The target is a Peptidase A2 domain-containing protein from Planctomycetota.

Target sequence: MEGLLDTGSDDTVFPERVAARIGVDLTHAPTGGASGVGGGTALLRYAEVVLRLSDGREHRQWTARVGFTSAPLKRPLFGFAGFLQYFTASFHGDREEVELTINRLYQGT

Starting minibinder: GKLKAPFVLFLYAEDENGKRVPHPFILPKKYADDPEVIEEAERLYEEVVKEEGAEEVEEEVIEFIN

A model of the two together, with the target as the first chain:
């Protein structure tokens, strides 16, 4: 159960099996393409989901449109749309730490 | 407030019966094999399931992919 913080990805992307597990119907979902997912241009099916981020002390919860793919994806990509766009992220290489603070686009709780 | 890694992120949707079924992820990836982080993620998952009124699937909590 690992995720990749991916500042190089425009979309936040999950494997389609995750949609099935959380009960999201993708049959009529809007589609788009993403390069580099699964070694080529991958088809994404988009759906609105709820995301809740916790660090054990605080949490933030918001709705976002995220992509789902049947292309080979070992782990979800937490990219700009639906995830990083709502945060100011600090990467502290010297302490190997990542911090997230909500920004002006965030409209969750 | 700042949130500091490690993070546990939950993905929700309502199914056709109005239930929410959360799917947890550990971020960043380097924490996904840390037993202390995994235990905290399992505790938080149970809290989220209770808070949201979702059906708990105990055998699948550890087996969900990242």
């Amino acid at each position: 159960m690992e995720g990749l913080l991916d500042t190089g990805s425009d979309d936040t992307v999950f494997p389609e099996r995750v949609a099935a597990r959380i009960g999201v119907d993708l049959t009529h979902a809007p589609t788009g393409g993403a390069s580099g997912v699964g070694g080529g241009t991958a088809l994404l099916r988009y759906a609105e989901v709820v995301l809740r981020l916790s660090d054990g002390r605080e949490h933030r919860q918001w709705t976002a449109r995220v992509g789902f793919t049947s292309a080979p994806l070992k782990r979800p990509l937490f990219g700009f749309a639906g995830f990083l766009q709502y945060f100011t992220a600090s990467f502290h290489g010297d302490r190997e730490e990542v911090e997230l603070t909500i920004n002006r686009l965030y409209q969750g709780t | 407030g700042k949130l500091k890694a490690p993070f546990v992120l939950f993905l929700y949707a309502e199914d056709e019966n109005g239930k929410r079924v959360p799917h947890p992820f550990i971020l960043p990836k380097k924490y996904a094999d840390d037993p202390e982080v995994i235990e905290e993620a399992e505790r938080l998952y149970e809290e989220v399931v209770k808070e949201e009124g979702a059906e708990e699937v105990e055998e699948e909590v550890i087996e969900f992919i990242n």

All structures and outcomes described here were computed, with no binding measurements behind them.

## Design 1

The starting binder, the first template, received K4E+A32E+L44E. K4 had contacted target D55 and E99, A32 lay against target E2, and L44 grazed target S54 and G56.

The design ranked about the same and was not kept. E44 gained hydrogen bonds to S54 and G56, perhaps offset by repulsion between E4 and E99 and by lost backbone bonds from binder I26 to target M1 and G3.

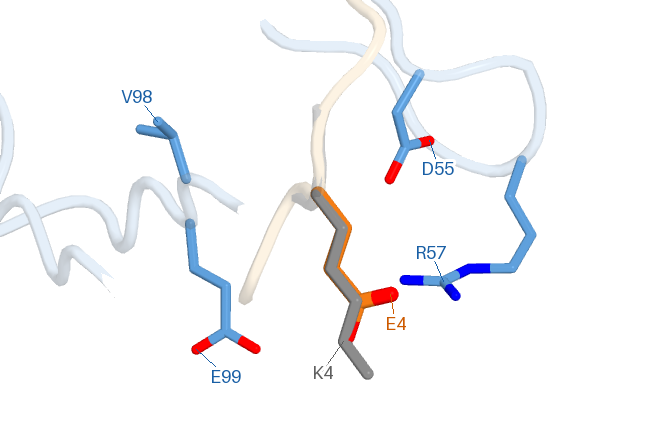
K4E beside target D55 and E99, with the old side chain gray, the new one orange and target residues blue. Each close-up shows one of several predicted models, with close polar atoms joined by dashes; the text counts only contacts that most of the models share.

## Design 2

In L3F+P24N, the original loop leucine had packed against target L53, D55 and R60, while the proline only brushed target M1.

The modelled interface deteriorated sharply. F3 reached more target residues, including H59 and F87, but binder I26 lost its backbone bonds. The larger ring may have shifted the binder out of position.

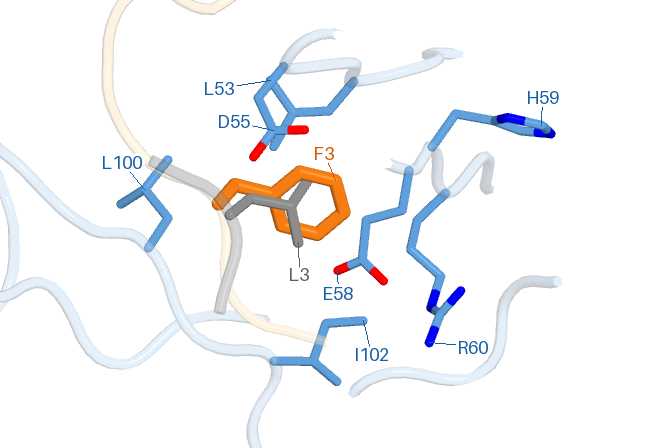
L3F among target L53, D55, H59 and R60.

## Design 3

K4Y+K29R+L44Y changed the lysine beside target D55 and E99, another near target E2 and R75, and the helix leucine skirting target G56.

The calculation disfavored it. Both tyrosines formed hydrogen bonds, but R29 gave up the old lysine's packing and binder K30 lost its bond to the target E96 backbone. These losses possibly outweighed the gains.

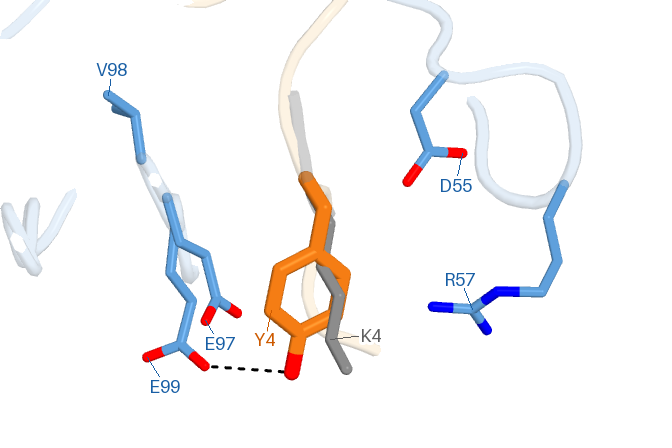
K4Y with target D55, E97 and E99.

## Design 4

E52G+N66L replaced a helix glutamate loosely adjoining target R52 and Q61, and the terminal asparagine that hydrogen-bonded to the target E2 backbone.

It ranked far worse, with no reliable binding pose. Glycine can destabilize a helix, and leucine lacks asparagine's amide, so either could have contributed.

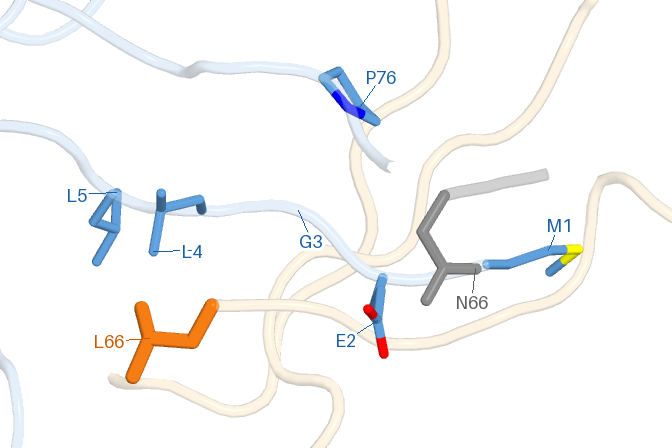
N66L laid onto the earlier pose, near target M1, E2 and G3.

## Design 5

K30N+N66I altered the same asparagine and the loop lysine that formed a salt bridge and hydrogen bond with target E96.

This design was inferior by the score. N30 only grazed E96, and I66 lay against target F91 instead of E2. Giving up polar anchors was a plausible cost.

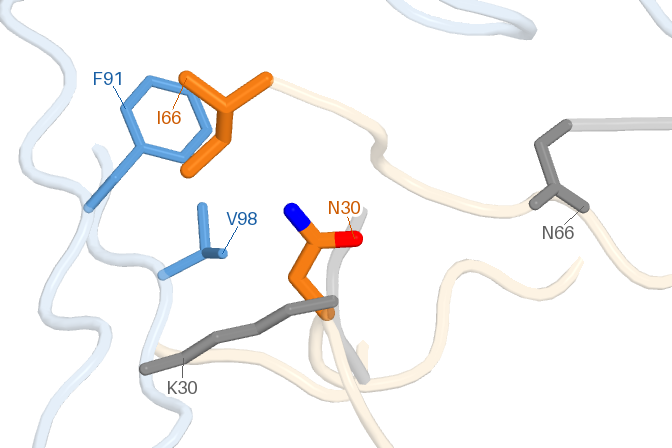
K30N and N66I near target F91 and V98, with the old binder laid onto the new pose.

## Design 6

L3N+F25L+K29R came next. L3 had rested against target L53, F25 in the second strand against target F14, V18, P76 and F78, and K29 against target E2 and R75.

The calculation strongly disfavored it and could not place the binder with confidence. A polar residue at 3 and a smaller one at 25 probably eroded hydrophobic packing.

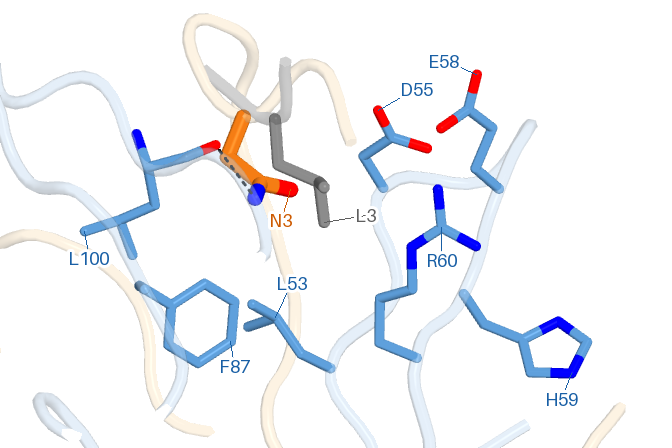
L3N among target L53, R60, F87 and L100.

## Design 7

In K2R+D15Y, the lysine had formed a salt bridge with target E99, and the aspartate lay at the fringe of target G23.

The design ranked much worse and had no dependable pose. Because arginine preserves the charge, the bulky tyrosine was the likelier suspect, though the contacts did not settle it.

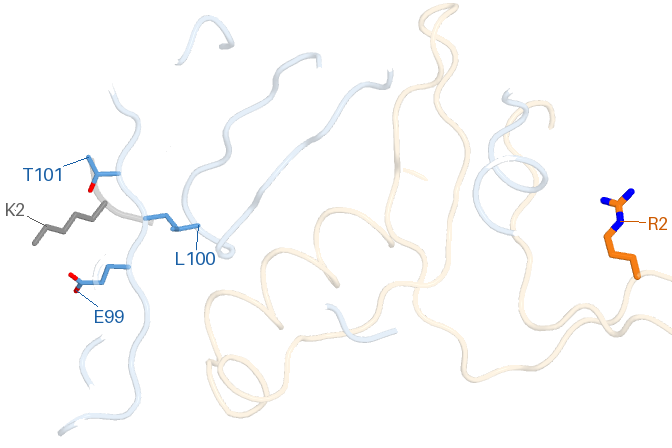
K2R laid onto the earlier pose, beside target E99, L100 and T101.

## Design 8

Y12F+E59D removed a hydroxyl and shortened an acidic side chain. Y12, in the first strand, had paired with the target V50 backbone and packed against V50 and target R52. Loop residue E59 had no consistent partner.

The modelled interface improved, and this became the template. F12 kept the same contacts, while D59 remained unengaged. A less polar ring may suit V50, but the contacts offered no clear explanation.

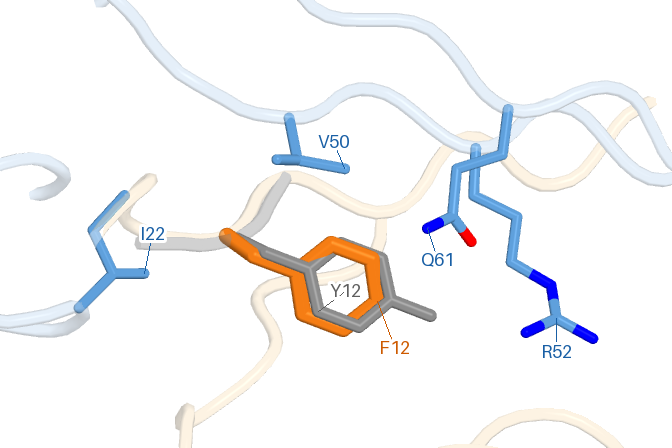
Y12F against target V50 and R52.

## Design 9

A13Y+H23A+K30E changed an alanine lightly touching target I22 through V24, a histidine resting on target V18 and R21, and the lysine paired with target E96.

The score was essentially unchanged, and the template stayed. Y13 packed against I22, G23 and V24, perhaps compensating for diminished packing at binder position 23 and the lost salt bridge.

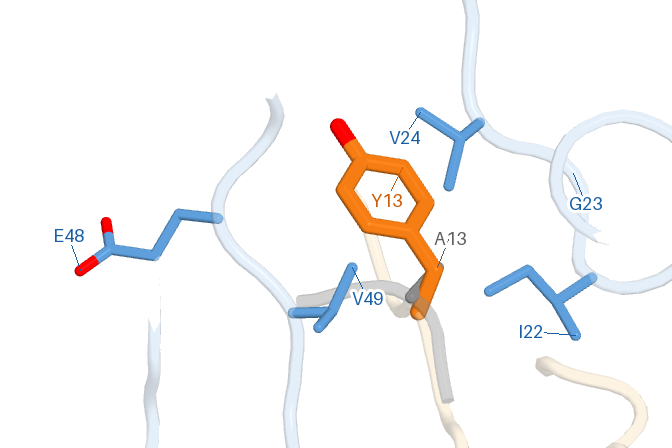
A13Y beside target I22, G23 and V24.

## Design 10

Both mutations of V8Y+A13G lay in the first strand, where V8 paired with the target S54 backbone and A13 brushed target I22.

It ranked worse. Y8 added packing on target S54 and D55, but binder L11 lost contact with target I22 and V49, and binder A5 stopped packing on target V98. The strand may have seated less well.

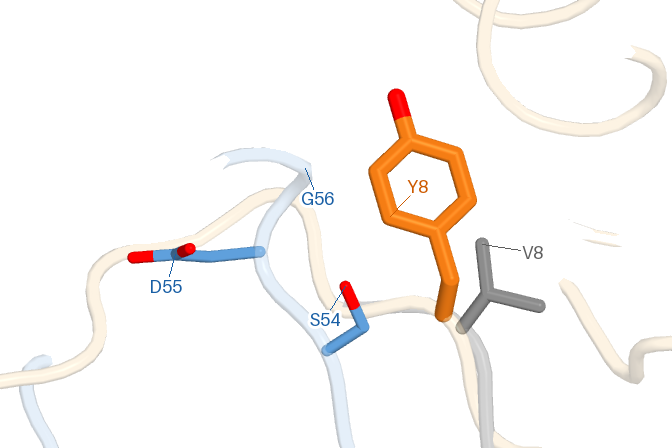
V8Y beside target S54, D55 and G56.

## Design 11

K2R+I65W replaced the lysine paired with target E99 and a tail isoleucine then touching target R75.

The modelled interface deteriorated. R2 kept the salt bridge, and W65 settled against target F78. Tryptophan may have competed with the binder's strands for that surface. The retained pose also suggested that K2R alone had not caused the result in design 7.

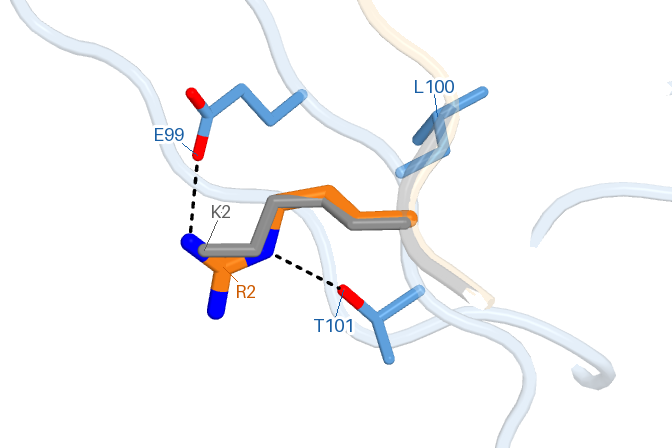
K2R with target E99, L100 and T101.

## Design 12

V8Y+P22F+E58K revisited the valine opposite target S54, along with a second-strand proline grazing target I22 and a loop glutamate without a steady partner.

The calculation favored it, making it the new template. Y8 again packed on target S54 and D55, K58 formed a backbone hydrogen bond to target R21, and F22 made no lasting contact. Binder A13 and V21 gained packing on I22, which may have helped. Since V8Y also appeared in design 10, its accompanying mutations evidently mattered.

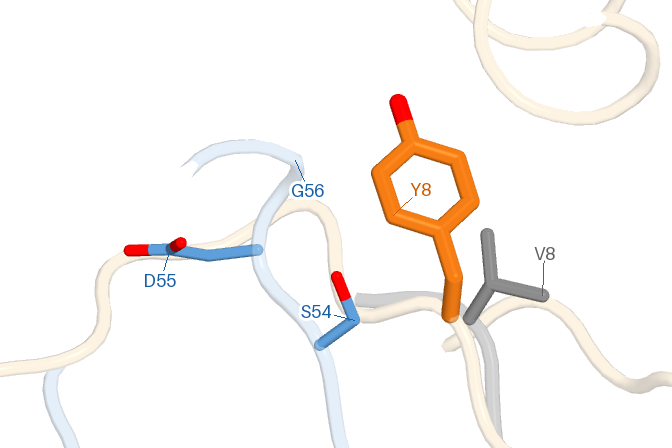
V8Y with target S54, D55 and G56.

## Design 13

In P6S+F10D, the loop proline had skirted target S54 and D55. F10 had both paired with the backbone of target R52 and packed against it.

The result was far inferior by the score, with no trustworthy pose. Although aspartate might attract arginine, it forms strands poorly and lacks the ring's packing surface. Losing proline may also have loosened the loop.

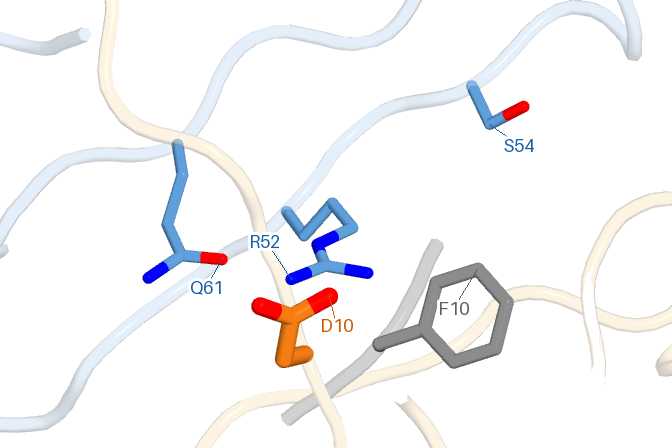
F10D laid onto the earlier pose, near target R52, S54 and Q61.

## Design 14

G1H+L11V+A13G altered the first residue, loosely adjoining target R60 and L100, and two strand residues. L11 had packed among target F14, I22, V49 and L51, and A13 against I22.

The ranking hardly moved, so the template remained. V11 kept those partners and binder E14 gained a backbone bond to I22, perhaps balanced by binder K2 losing its packing on target E99.

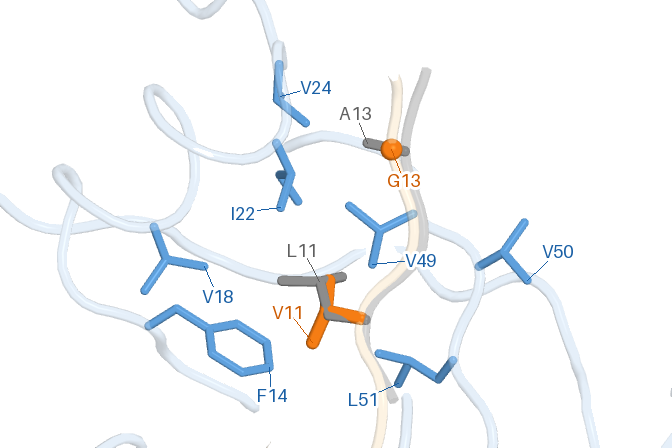
L11V and A13G near target F14, I22, V49 and L51.

## Design 15

P6D+F7Y changed the proline near target D55 and the phenylalanine packed among target L53, V98, E99 and L100.

The modelled interface deteriorated severely, leaving the pose uncertain. A hydroxyl in a largely hydrophobic site could be costly, as could an acid near D55.

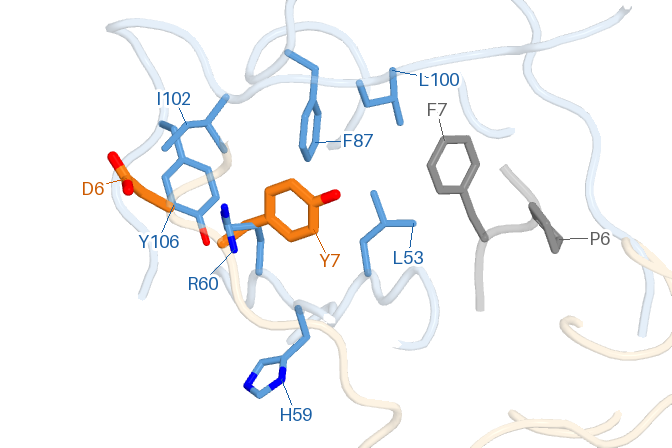
F7Y and P6D laid onto the earlier pose, with target L53, F87 and L100.

## Design 16

In K4Y+L9S+V61T, K4 had contacted target D55 and E99, L9 had packed against target L53, F78 and F83, and V61 had no regular partner.

It ranked far worse and yielded no convincing pose. K4Y had permitted a pose in design 3, so suspicion fell mainly on serine, which is small and polar for such a hydrophobic site.

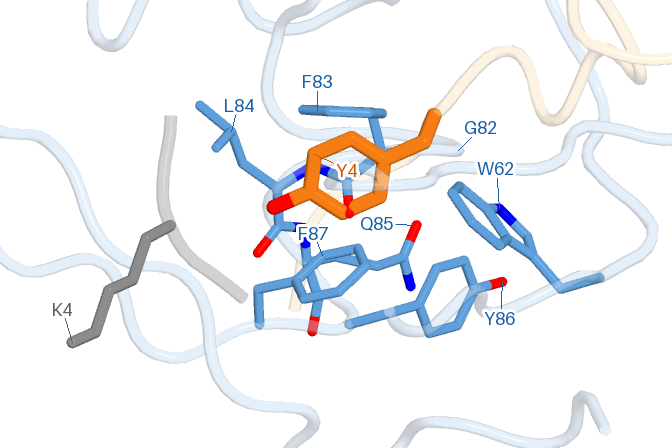
K4Y laid onto the earlier pose, with target W62, F83 and F87.

## Design 17

L11V+A13G+I65V repeated the strand mutations facing target F14, I22, V49 and L51, and shortened the tail isoleucine, which in this template touched target R17.

The design was superior by the score and was kept. V11 preserved the packing, binder E14 again bonded to the I22 backbone, and V65 made no steady contact. Smaller side chains may have let the strand approach more closely. Design 14 shared that bond, however, so the difference lay in adding I65V or omitting G1H.

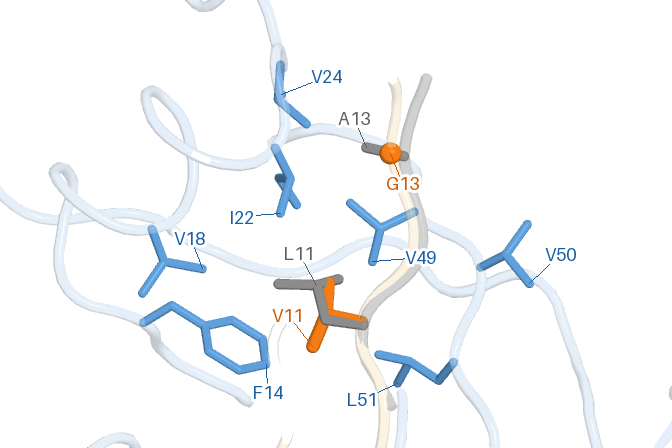
L11V and A13G with target F14, V18, I22 and V49.

## What the predictions favor

Design 17 was the best overall and ranked far better than the start, with a confidently predicted interface. It carried V8Y+L11V+Y12F+A13G+P22F+E58K+E59D+I65V.

Final sequence: GKLKAPFYLFVFGEDENGKRVFHPFILPKKYADDPEVIEEAERLYEEVVKEEGAEEVKDEVIEFVN

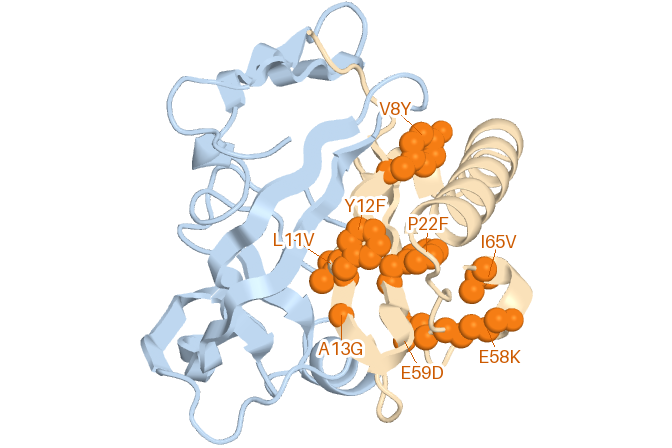
The final complex, with the target pale blue, the binder pale orange and mutated side chains as orange spheres.

The predictions favored a binder strand paired through positions 8, 10, 12 and 14 with target S54, R52, V50 and I22, with aromatic rings at 8, 10 and 12. Hydrophobic packing came from binder L3 and F7 near target L53, L9 against target F78 and F83, V11 among target F14, I22, V49 and L51, and F25 against target F14 and F78. Around this core, binder K2 and K30 paired with target E99 and E96, while binder E51, E52 and D59 paired with target R52 and R17.

Designs with polar replacements at 3, 7, 9 or 10, larger rings at 3 or 65, or loss of P6 or N66 were disfavored. Because every design combined mutations, these are warnings about combinations, and no single mutation's effect was isolated.